# Substitutions in a two-helix minibinder against an Ignicoccus zinc-binding domain protein

The target was a Zn binding domain-containing protein from Ignicoccus, or possibly one domain of it: MGRRKRRKKIIRRRPTLPNVFQCPHCGAQTLIIDIVTNKREGTRKAIIRCGTCHLYYEIDVTDNPLADKAWVYGKFIDAYYEGRVPLPESEEAEE

The starting binder had 64 residues: SLQQQILQQFQYYYYYYKQYYEEIIQEEQQQQGGEEDEEAKAARKNLREFRRFFRRFQRRIRRQ

Predicted complex (target, then binder):
């Protein structure tokens, strides 16, 4: 009987995150990040949207096979504070 | 401040994802031949980007 068998790799679990994140614009816990794959194009993108203030952004993540919601959130926050995220239009400013 | 709340929330996510990425790297280092695959390369990149993000964001808060 062989004693040189390799230990089976530990099954790793991707951390479980909430489906929603805190929005940097309005502060509500309603920011949703979805990562979608376009197999026809061979591309991946992250769609970021806030259910409260309607902030919206897309990030191309094709080059990162480990792109996850936490990584995307960091990229989005950088973009937001650098002024690259379009702010939602005001429906009514005054009257 | 909202920026400090976002930083704290992101530090929480990073803490758990750091361990996950480190496990990926450790598992690949235990492979025969010692070659790095694309998943371990991406895990190292993600860890570096998180570290750079925290430095930039903390600097941004301090300047306000």
């Amino acid at each position: 009987m062989g004693r040189r068998k390799r230990r089976k790799k530990i099954i790793r679990r991707r951390p479980t995150l909430p489906n929603v994140f805190q929005c940097p614009h309005c502060g509500a816990q309603t920011l949703i990040i979805d990562i979608v794959t376009n197999k026809r194009e061979g591309t991946r993108k992250a769609i970021i949207r806030c259910g409260t203030c309607h902030l919206y952004y897309e990030i191309d993540v094709t080059d990162n096979p480990l792109a996850d919601k936490a990584w995307v959130y960091g990229k989005f926050i950088d973009a937001y504070y650098e002024g690259r995220v379009p702010l939602p239009e005001s429906e009514e400013a005054e009257e | 401040s909202l920026q400090q709340q976002i930083l704290q929330q992101f530090q929480y996510y990073y803490y758990y994802y750091k361990q996950y990425y480190e496990e990926i790297i450790q598992e690949e280092q235990q492979q025969q031949g010692g070659e790095e695959d694309e998943e371990a390369k991406a895990a190292r990149k993600n860890l570096r980007e998180f570290r750079r993000f925290f430095r930039r964001f903390q600097r941004r808060i301090r300047r306000q």

The site combined a target helix, running roughly from A70 to E82, with loops around P15, Q22 and L66. Binder helix 1 lay across the loops and one side of the target helix, while binder helix 2 followed the target from N64 to Y81. All structures and outcomes here were computed, and none was confirmed by experiment. Each variant was compared with the baseline, meaning the best design up to that point.

## Variant 1

The substitution was L to W at position 2, where the leucine at the start of helix 1 rested against target Q22, P24 and G27. What this did to predicted binding was reduce it, so the leucine stayed.

The tryptophan hydrogen-bonded to the backbone of target P24 and lay against C26 and G27, but it left Q22, and binder Q3 lost target Y81. The large ring probably fitted this loop less well.

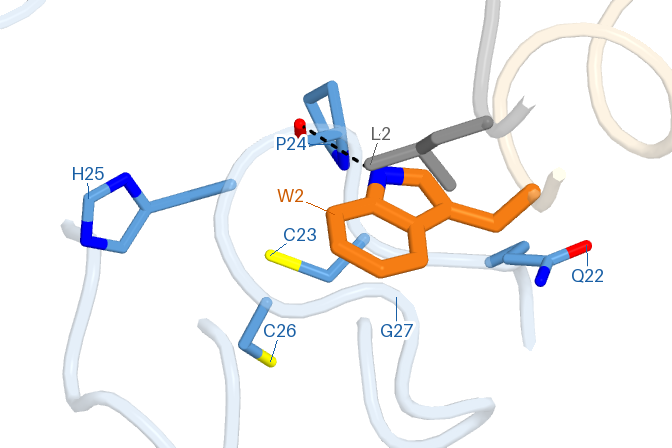
L to W at position 2 beside target Q22, P24, C26 and G27, with the old side chain gray, the new one orange and target residues blue. In every panel, a dashed line is a polar contact in that particular model; only those that persist from model to model count as bonds in the text.

## Variant 2

F to Q at position 57 replaced a helix 2 ring that sat against target I77 and Y81. The swap left the design a stronger predicted binder, and it became the baseline.

The glutamine only grazed those two residues, while binder R56 and R60 settled against target D78 and binder F10 lost target Y73. Removing the ring may have helped the arginines approach the aspartate, though the contacts did not fully explain the gain.

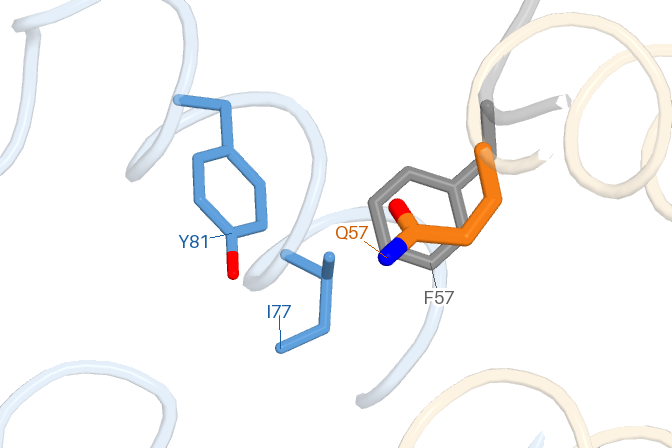
F to Q at position 57, with target I77 and Y81.

## Variant 3

This variant combined Y to L at position 20 with F to I at position 53. The tyrosine had touched target R13, R14 and P15, and the phenylalanine target G74, I77 and D78. Modelled recognition of the target was far poorer, and the pair was dropped.

The leucine found no lasting partner, the isoleucine met target G74 and K75, and the binder shifted. Losing the tyrosine's hold on the loop may have mattered in this setting, but the two effects could not be separated.

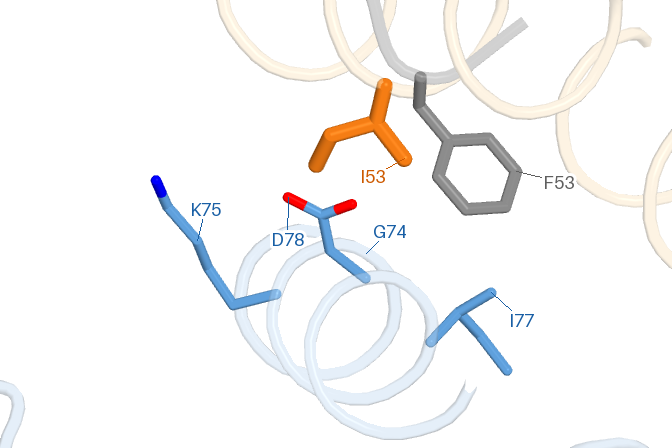
F to I at position 53, with target G74, K75, I77 and D78.

## Variant 4

I to V at position 6 came with Y to M at position 17. The isoleucine had contacted target P24, Y73 and I77, and the tyrosine target P15, L17, D68 and A70. The computed verdict was roughly neutral, so the baseline stood.

The valine kept its predecessor's partners and added target Q22, while the methionine lost only A70. Both hydrophobic replacements apparently covered much the same surface.

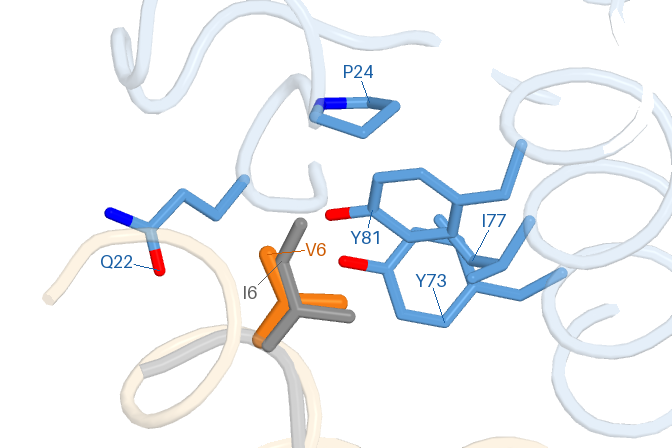
I to V at position 6, with target Q22, P24, Y73 and I77.

## Variant 5

The substitutions were Y to L at position 17, Q to E at position 19 and K to R at position 45. Only the tyrosine had regular partners, namely target P15, L17, D68 and A70. Predicted affinity improved, and all three were carried forward.

The leucine retained target P15 and D68, the glutamate stayed clear of the target, and the arginine brushed target D63 and N64. A negative charge might have suited the target's arginine-rich N-terminal stretch, but no contact clearly accounted for the result.

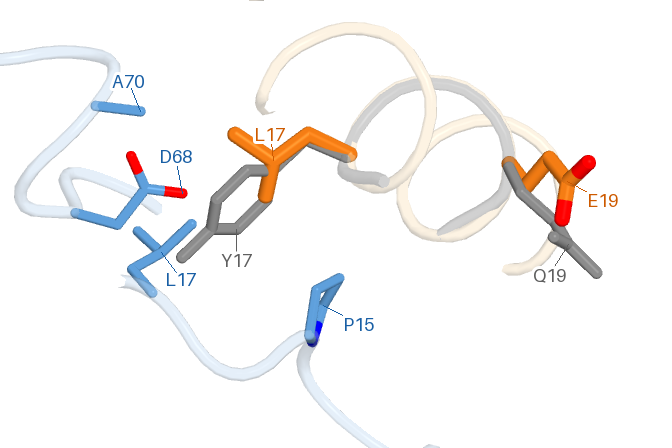
Y to L at position 17 and Q to E at position 19, with target P15, L17, D68 and A70.

## Variant 6

A to I at position 42 was paired with F to I at position 53. The alanine had sat against target P65 and L66, and the phenylalanine against target G74, I77 and D78. The effect on modelled binding was to improve it, and both entered the baseline.

Binder I42 brought more hydrophobic surface to the same partners, and binder I53 lay over target G74, K75 and D78. The binder moved, bringing its F10 onto target Y73 and I77. The same substitution at position 53 had been part of a large loss in variant 3, which suggested that the accompanying changes mattered.

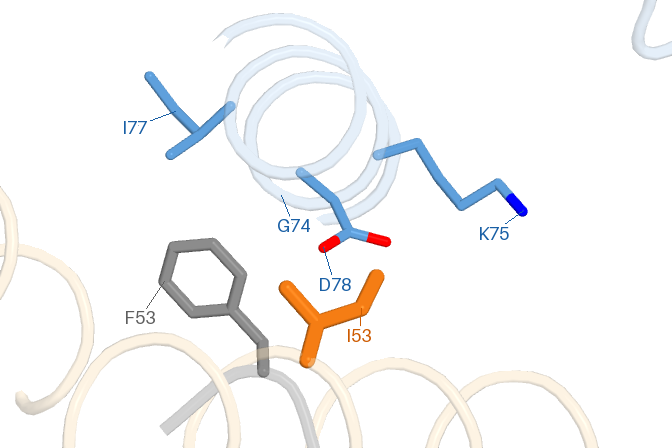
F to I at position 53, beside target G74, K75, I77 and D78.

## Variant 7

This variant carried Q to I at position 9, L to F at position 17 and E to N at position 19. The glutamine had hydrogen-bonded to target Q22, the leucine had rested on target D68, A70 and W71, and the glutamate had skimmed target R14 and P15. The swaps left a far weaker predicted binder and were discarded.

The isoleucine touched target Q22, P24 and Y73, but its side chain could not hydrogen-bond. The phenylalanine reached target L17, F21, A70 and Y73, and the asparagine grazed P15. The binder repositioned and its L2 came off the target loop, a plausible cost that could not be assigned to one substitution.

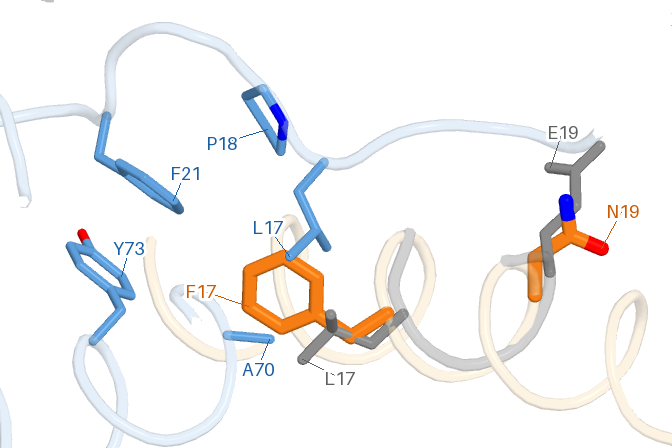
L to F at position 17 and E to N at position 19, with the old binder overlaid on the new pose near target L17, F21, A70 and Y73.

## Variant 8

L to V at position 2 accompanied N to M at position 46. The leucine had covered target Q22, P24 and G27, while the asparagine had hydrogen-bonded to target N64 and engaged W71. Predicted recognition was poorer, and neither was kept.

The shorter valine reached only target G27. The methionine lay against target N64, L66, A67 and W71 and kept a backbone hydrogen bond to W71, but lost the bond to N64. Its extra packing apparently did not offset the losses at one or both positions.

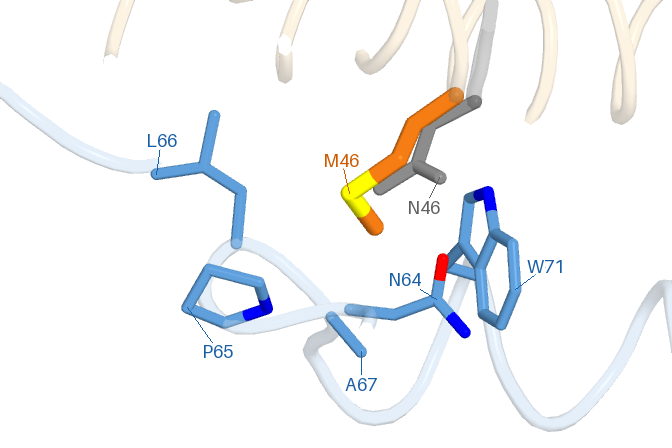
N to M at position 46, with target N64, L66, A67 and W71.

## Variant 9

I to F at position 53 restored the starting residue where isoleucine had covered target G74, K75 and D78. The computed verdict was a large loss, so the isoleucine remained.

The ring touched target G74 and I77. Binder F10 lost I77, and binder Q9 lost its hydrogen bond to target Q22. This variant isolated position 53 and supported isoleucine in this background. Glycine lets a neighbouring helix come close, so a compact side chain over target G74 may have seated the binder better.

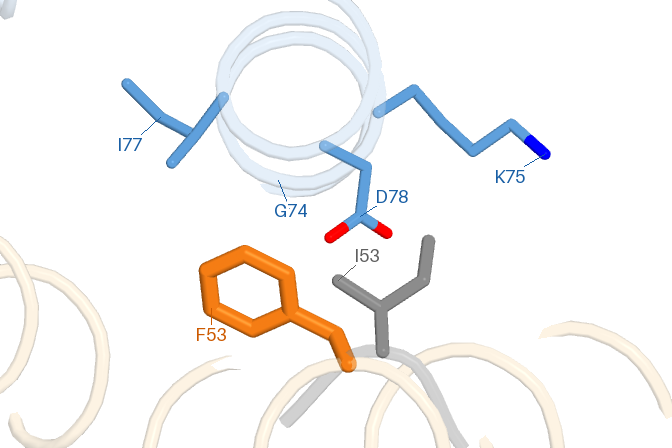
I to F at position 53, with target G74, K75, I77 and D78.

## Variant 10

The substitutions were L to I at position 2, Y to F at position 21 and N to Q at position 46. The leucine had touched target Q22, P24 and G27, the tyrosine had hydrogen-bonded to the target L66 backbone, and the asparagine had bonded to target N64 and W71. Expected affinity was greatly reduced, and the baseline held.

The isoleucine retained only target G27. The phenylalanine met target L66 and W71 with no hydroxyl to offer, while the glutamine still bonded to N64 and W71. Binder F10 also left target Y73 and I77, so several losses may have added up.

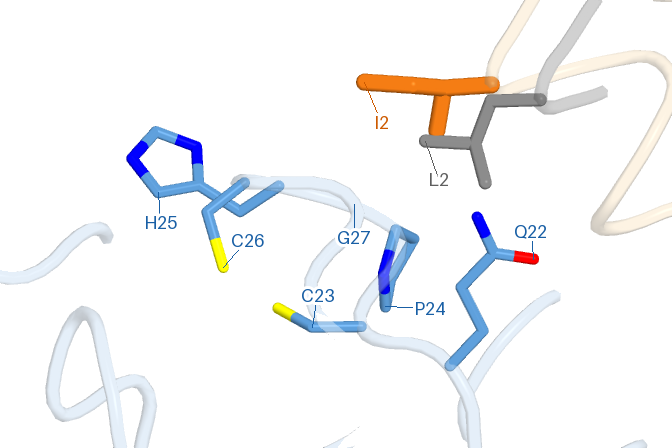
L to I at position 2, with target Q22, P24 and G27.

## Variant 11

This variant combined Q to Y at position 5, L to Y at position 17 and Y to F at position 20. The glutamine had hydrogen-bonded to target Q22, the leucine had contacted target D68, A70 and W71, and the tyrosine had just reached target L66. What the set did to predicted binding was reduce it sharply, and it was dropped.

Binder Y5 only brushed target Q22, binder Y17 bonded to target D68 but left A70 and W71, and binder F20 lay against target R12 and R14. The missing Q22 bond and the reduced hydrophobic contact were both plausible causes.

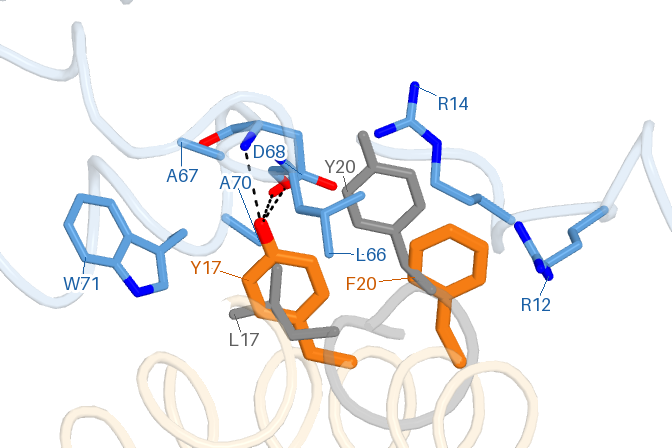
L to Y at position 17 and Y to F at position 20, with target R12, R14, D68, A70 and W71.

## Variant 12

L to W at position 17 came with E to Y at position 23 and R to L at position 60. The leucine had sat on target D68, A70 and W71, the glutamate had no consistent partner, and the arginine had leaned on target Y81. Swapping these in left a much weaker binder in the prediction, so none was retained.

The tryptophan kept target A70 and W71, the tyrosine grazed target K8, and the new leucine kept Y81. Farther away, binder L2 lost target Q22 and P24. Bulk at position 17 may have displaced helix 1, although it was not tested alone.

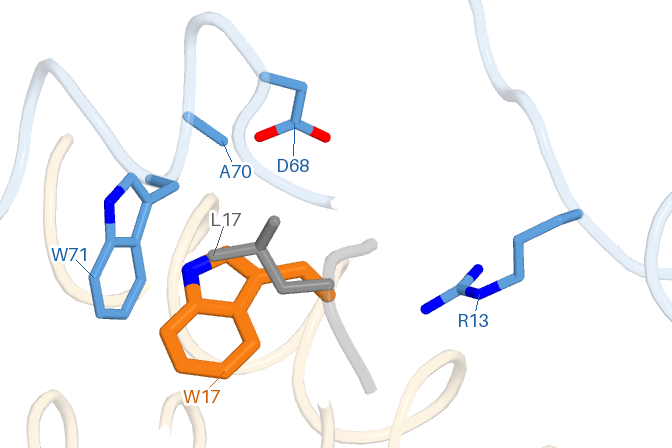
L to W at position 17, with target R13, D68, A70 and W71.

## Variant 13

Y to N at position 15 was paired with E to T at position 39. The tyrosine had made no stable contact, and the glutamate had touched target L66. Modelled recognition was better, and both joined the baseline.

The asparagine lightly touched target P15, and the threonine stayed on L66. Binder Y13 gained target P18, binder Y16 gained target T16, and binder R60 formed a salt bridge with target D78. The benefit may therefore have been indirect.

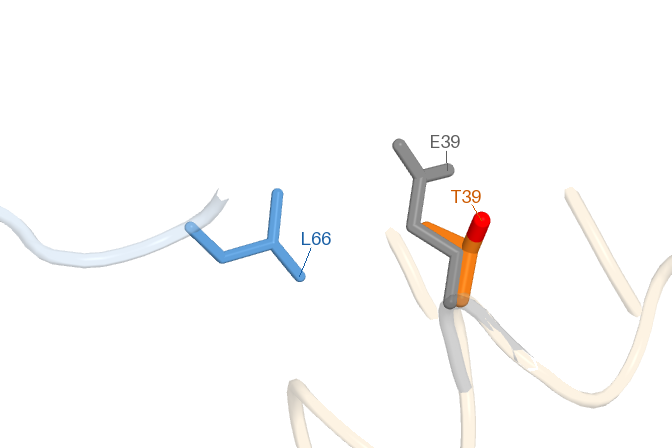
E to T at position 39, with target L66.

## Variant 14

The substitutions were Y to F at position 16 and T to W at position 39. The tyrosine had spanned target P15, T16, L17, D68 and A70, hydrogen-bonding to D68, and the threonine had touched target L66. The predicted verdict was a loss, leaving the baseline unchanged.

The phenylalanine contacted only target R14, P15 and L17, while the tryptophan covered target P65 and L66. Without its hydroxyl, the ring at position 16 probably could no longer bridge the two target loops.

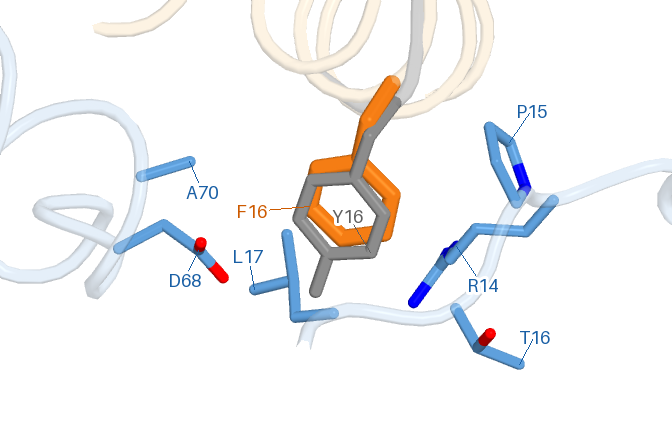
Y to F at position 16, with target R14, P15, L17 and D68.

## Variant 15

This variant carried N to E at position 15, Y to F at position 16 and Y to F at position 21. The asparagine had skimmed target P15, and the tyrosines had hydrogen-bonded to target D68 and the L66 backbone, respectively. Computed affinity fell steeply, and the set was discarded.

The glutamate had no steady partner, binder F16 kept target P15 and L17, and binder F21 kept target L66. Both hydroxyl bonds disappeared, as did the salt bridge from binder R60 to target D78. This suggested that ring packing alone was insufficient, though the new charge could also have contributed.

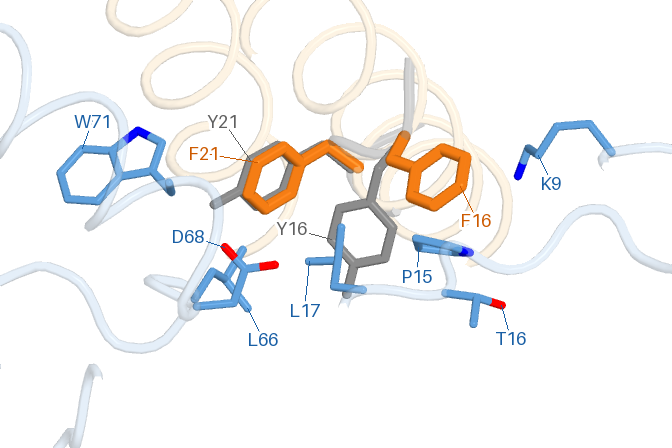
Y to F at positions 16 and 21, with target P15, L17, L66 and D68.

## Variant 16

Y to L at position 16 accompanied I to K at position 53. The tyrosine had linked the target's P15 loop to D68 and A70, and the isoleucine had covered target G74, K75 and D78. The effect on predicted binding was a large reduction, and neither was kept.

The leucine reached only target P15. The lysine stayed on target G74 and K75 and formed a salt bridge with D78. That charge pair apparently could not make up for losing the tyrosine's reach, the isoleucine's fit, or both.

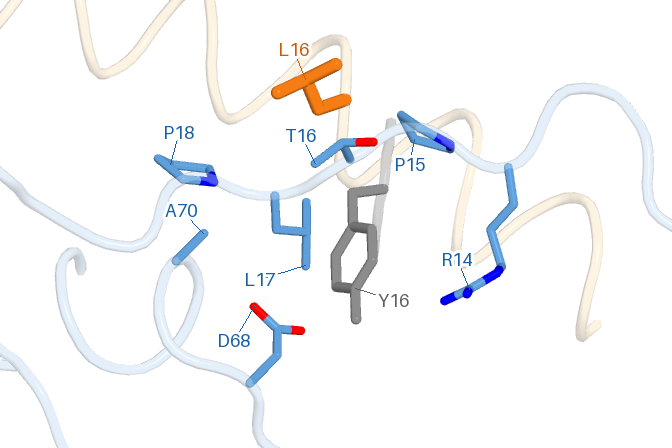
Y to L at position 16, with target P15, T16, L17, D68 and A70.

## The resulting design and what the target favored

The best design was variant 13, predicted to bind far better than the start: SLQQQILQQFQYYYNYLKEYYEEIIQEEQQQQGGEEDETAKIARRNLREFRRIFRRQQRRIRRQ

It carried Y to N at position 15, Y to L at 17, Q to E at 19, E to T at 39, A to I at 42, K to R at 45, F to I at 53 and F to Q at 57.

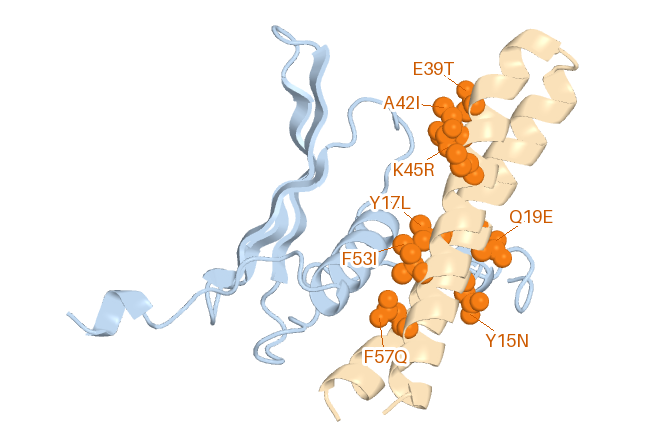
The whole final complex, with the target pale blue, the binder pale orange and the side chains that differ from the start as orange spheres.

On helix 1, the predictions favored leucine at position 2 against the target's Q22 to G27 loop, glutamines at 5 and 9 bonding to target Q22, and leucine at 17 against target A70 and W71. They also favored tyrosines at 16 and 21, whose hydroxyls could reach target D68 and the L66 backbone. Binder I6, F10 and Y13 formed the hydrophobic centre around target Y73, although the last two were never varied.

On helix 2, the favored arrangement put isoleucine at 42 on target P65 and L66, asparagine at 46 beside target N64 and W71, and isoleucine at 53 over target G74. Binder Q57, R56 and R60 supplied polar and positive partners for target D78, while the unvaried binder E49 and F50 met target K75 and W71, respectively.

The clearest things to avoid, each tested alone, were tryptophan at position 2 and phenylalanine at 53 or 57. With less certainty, because they came in combinations, the predictions also disfavored beta-branched residues at 2, aromatic rings at 17, and the loss of hydrogen-bonding groups at 5, 9, 16, 21 or 46.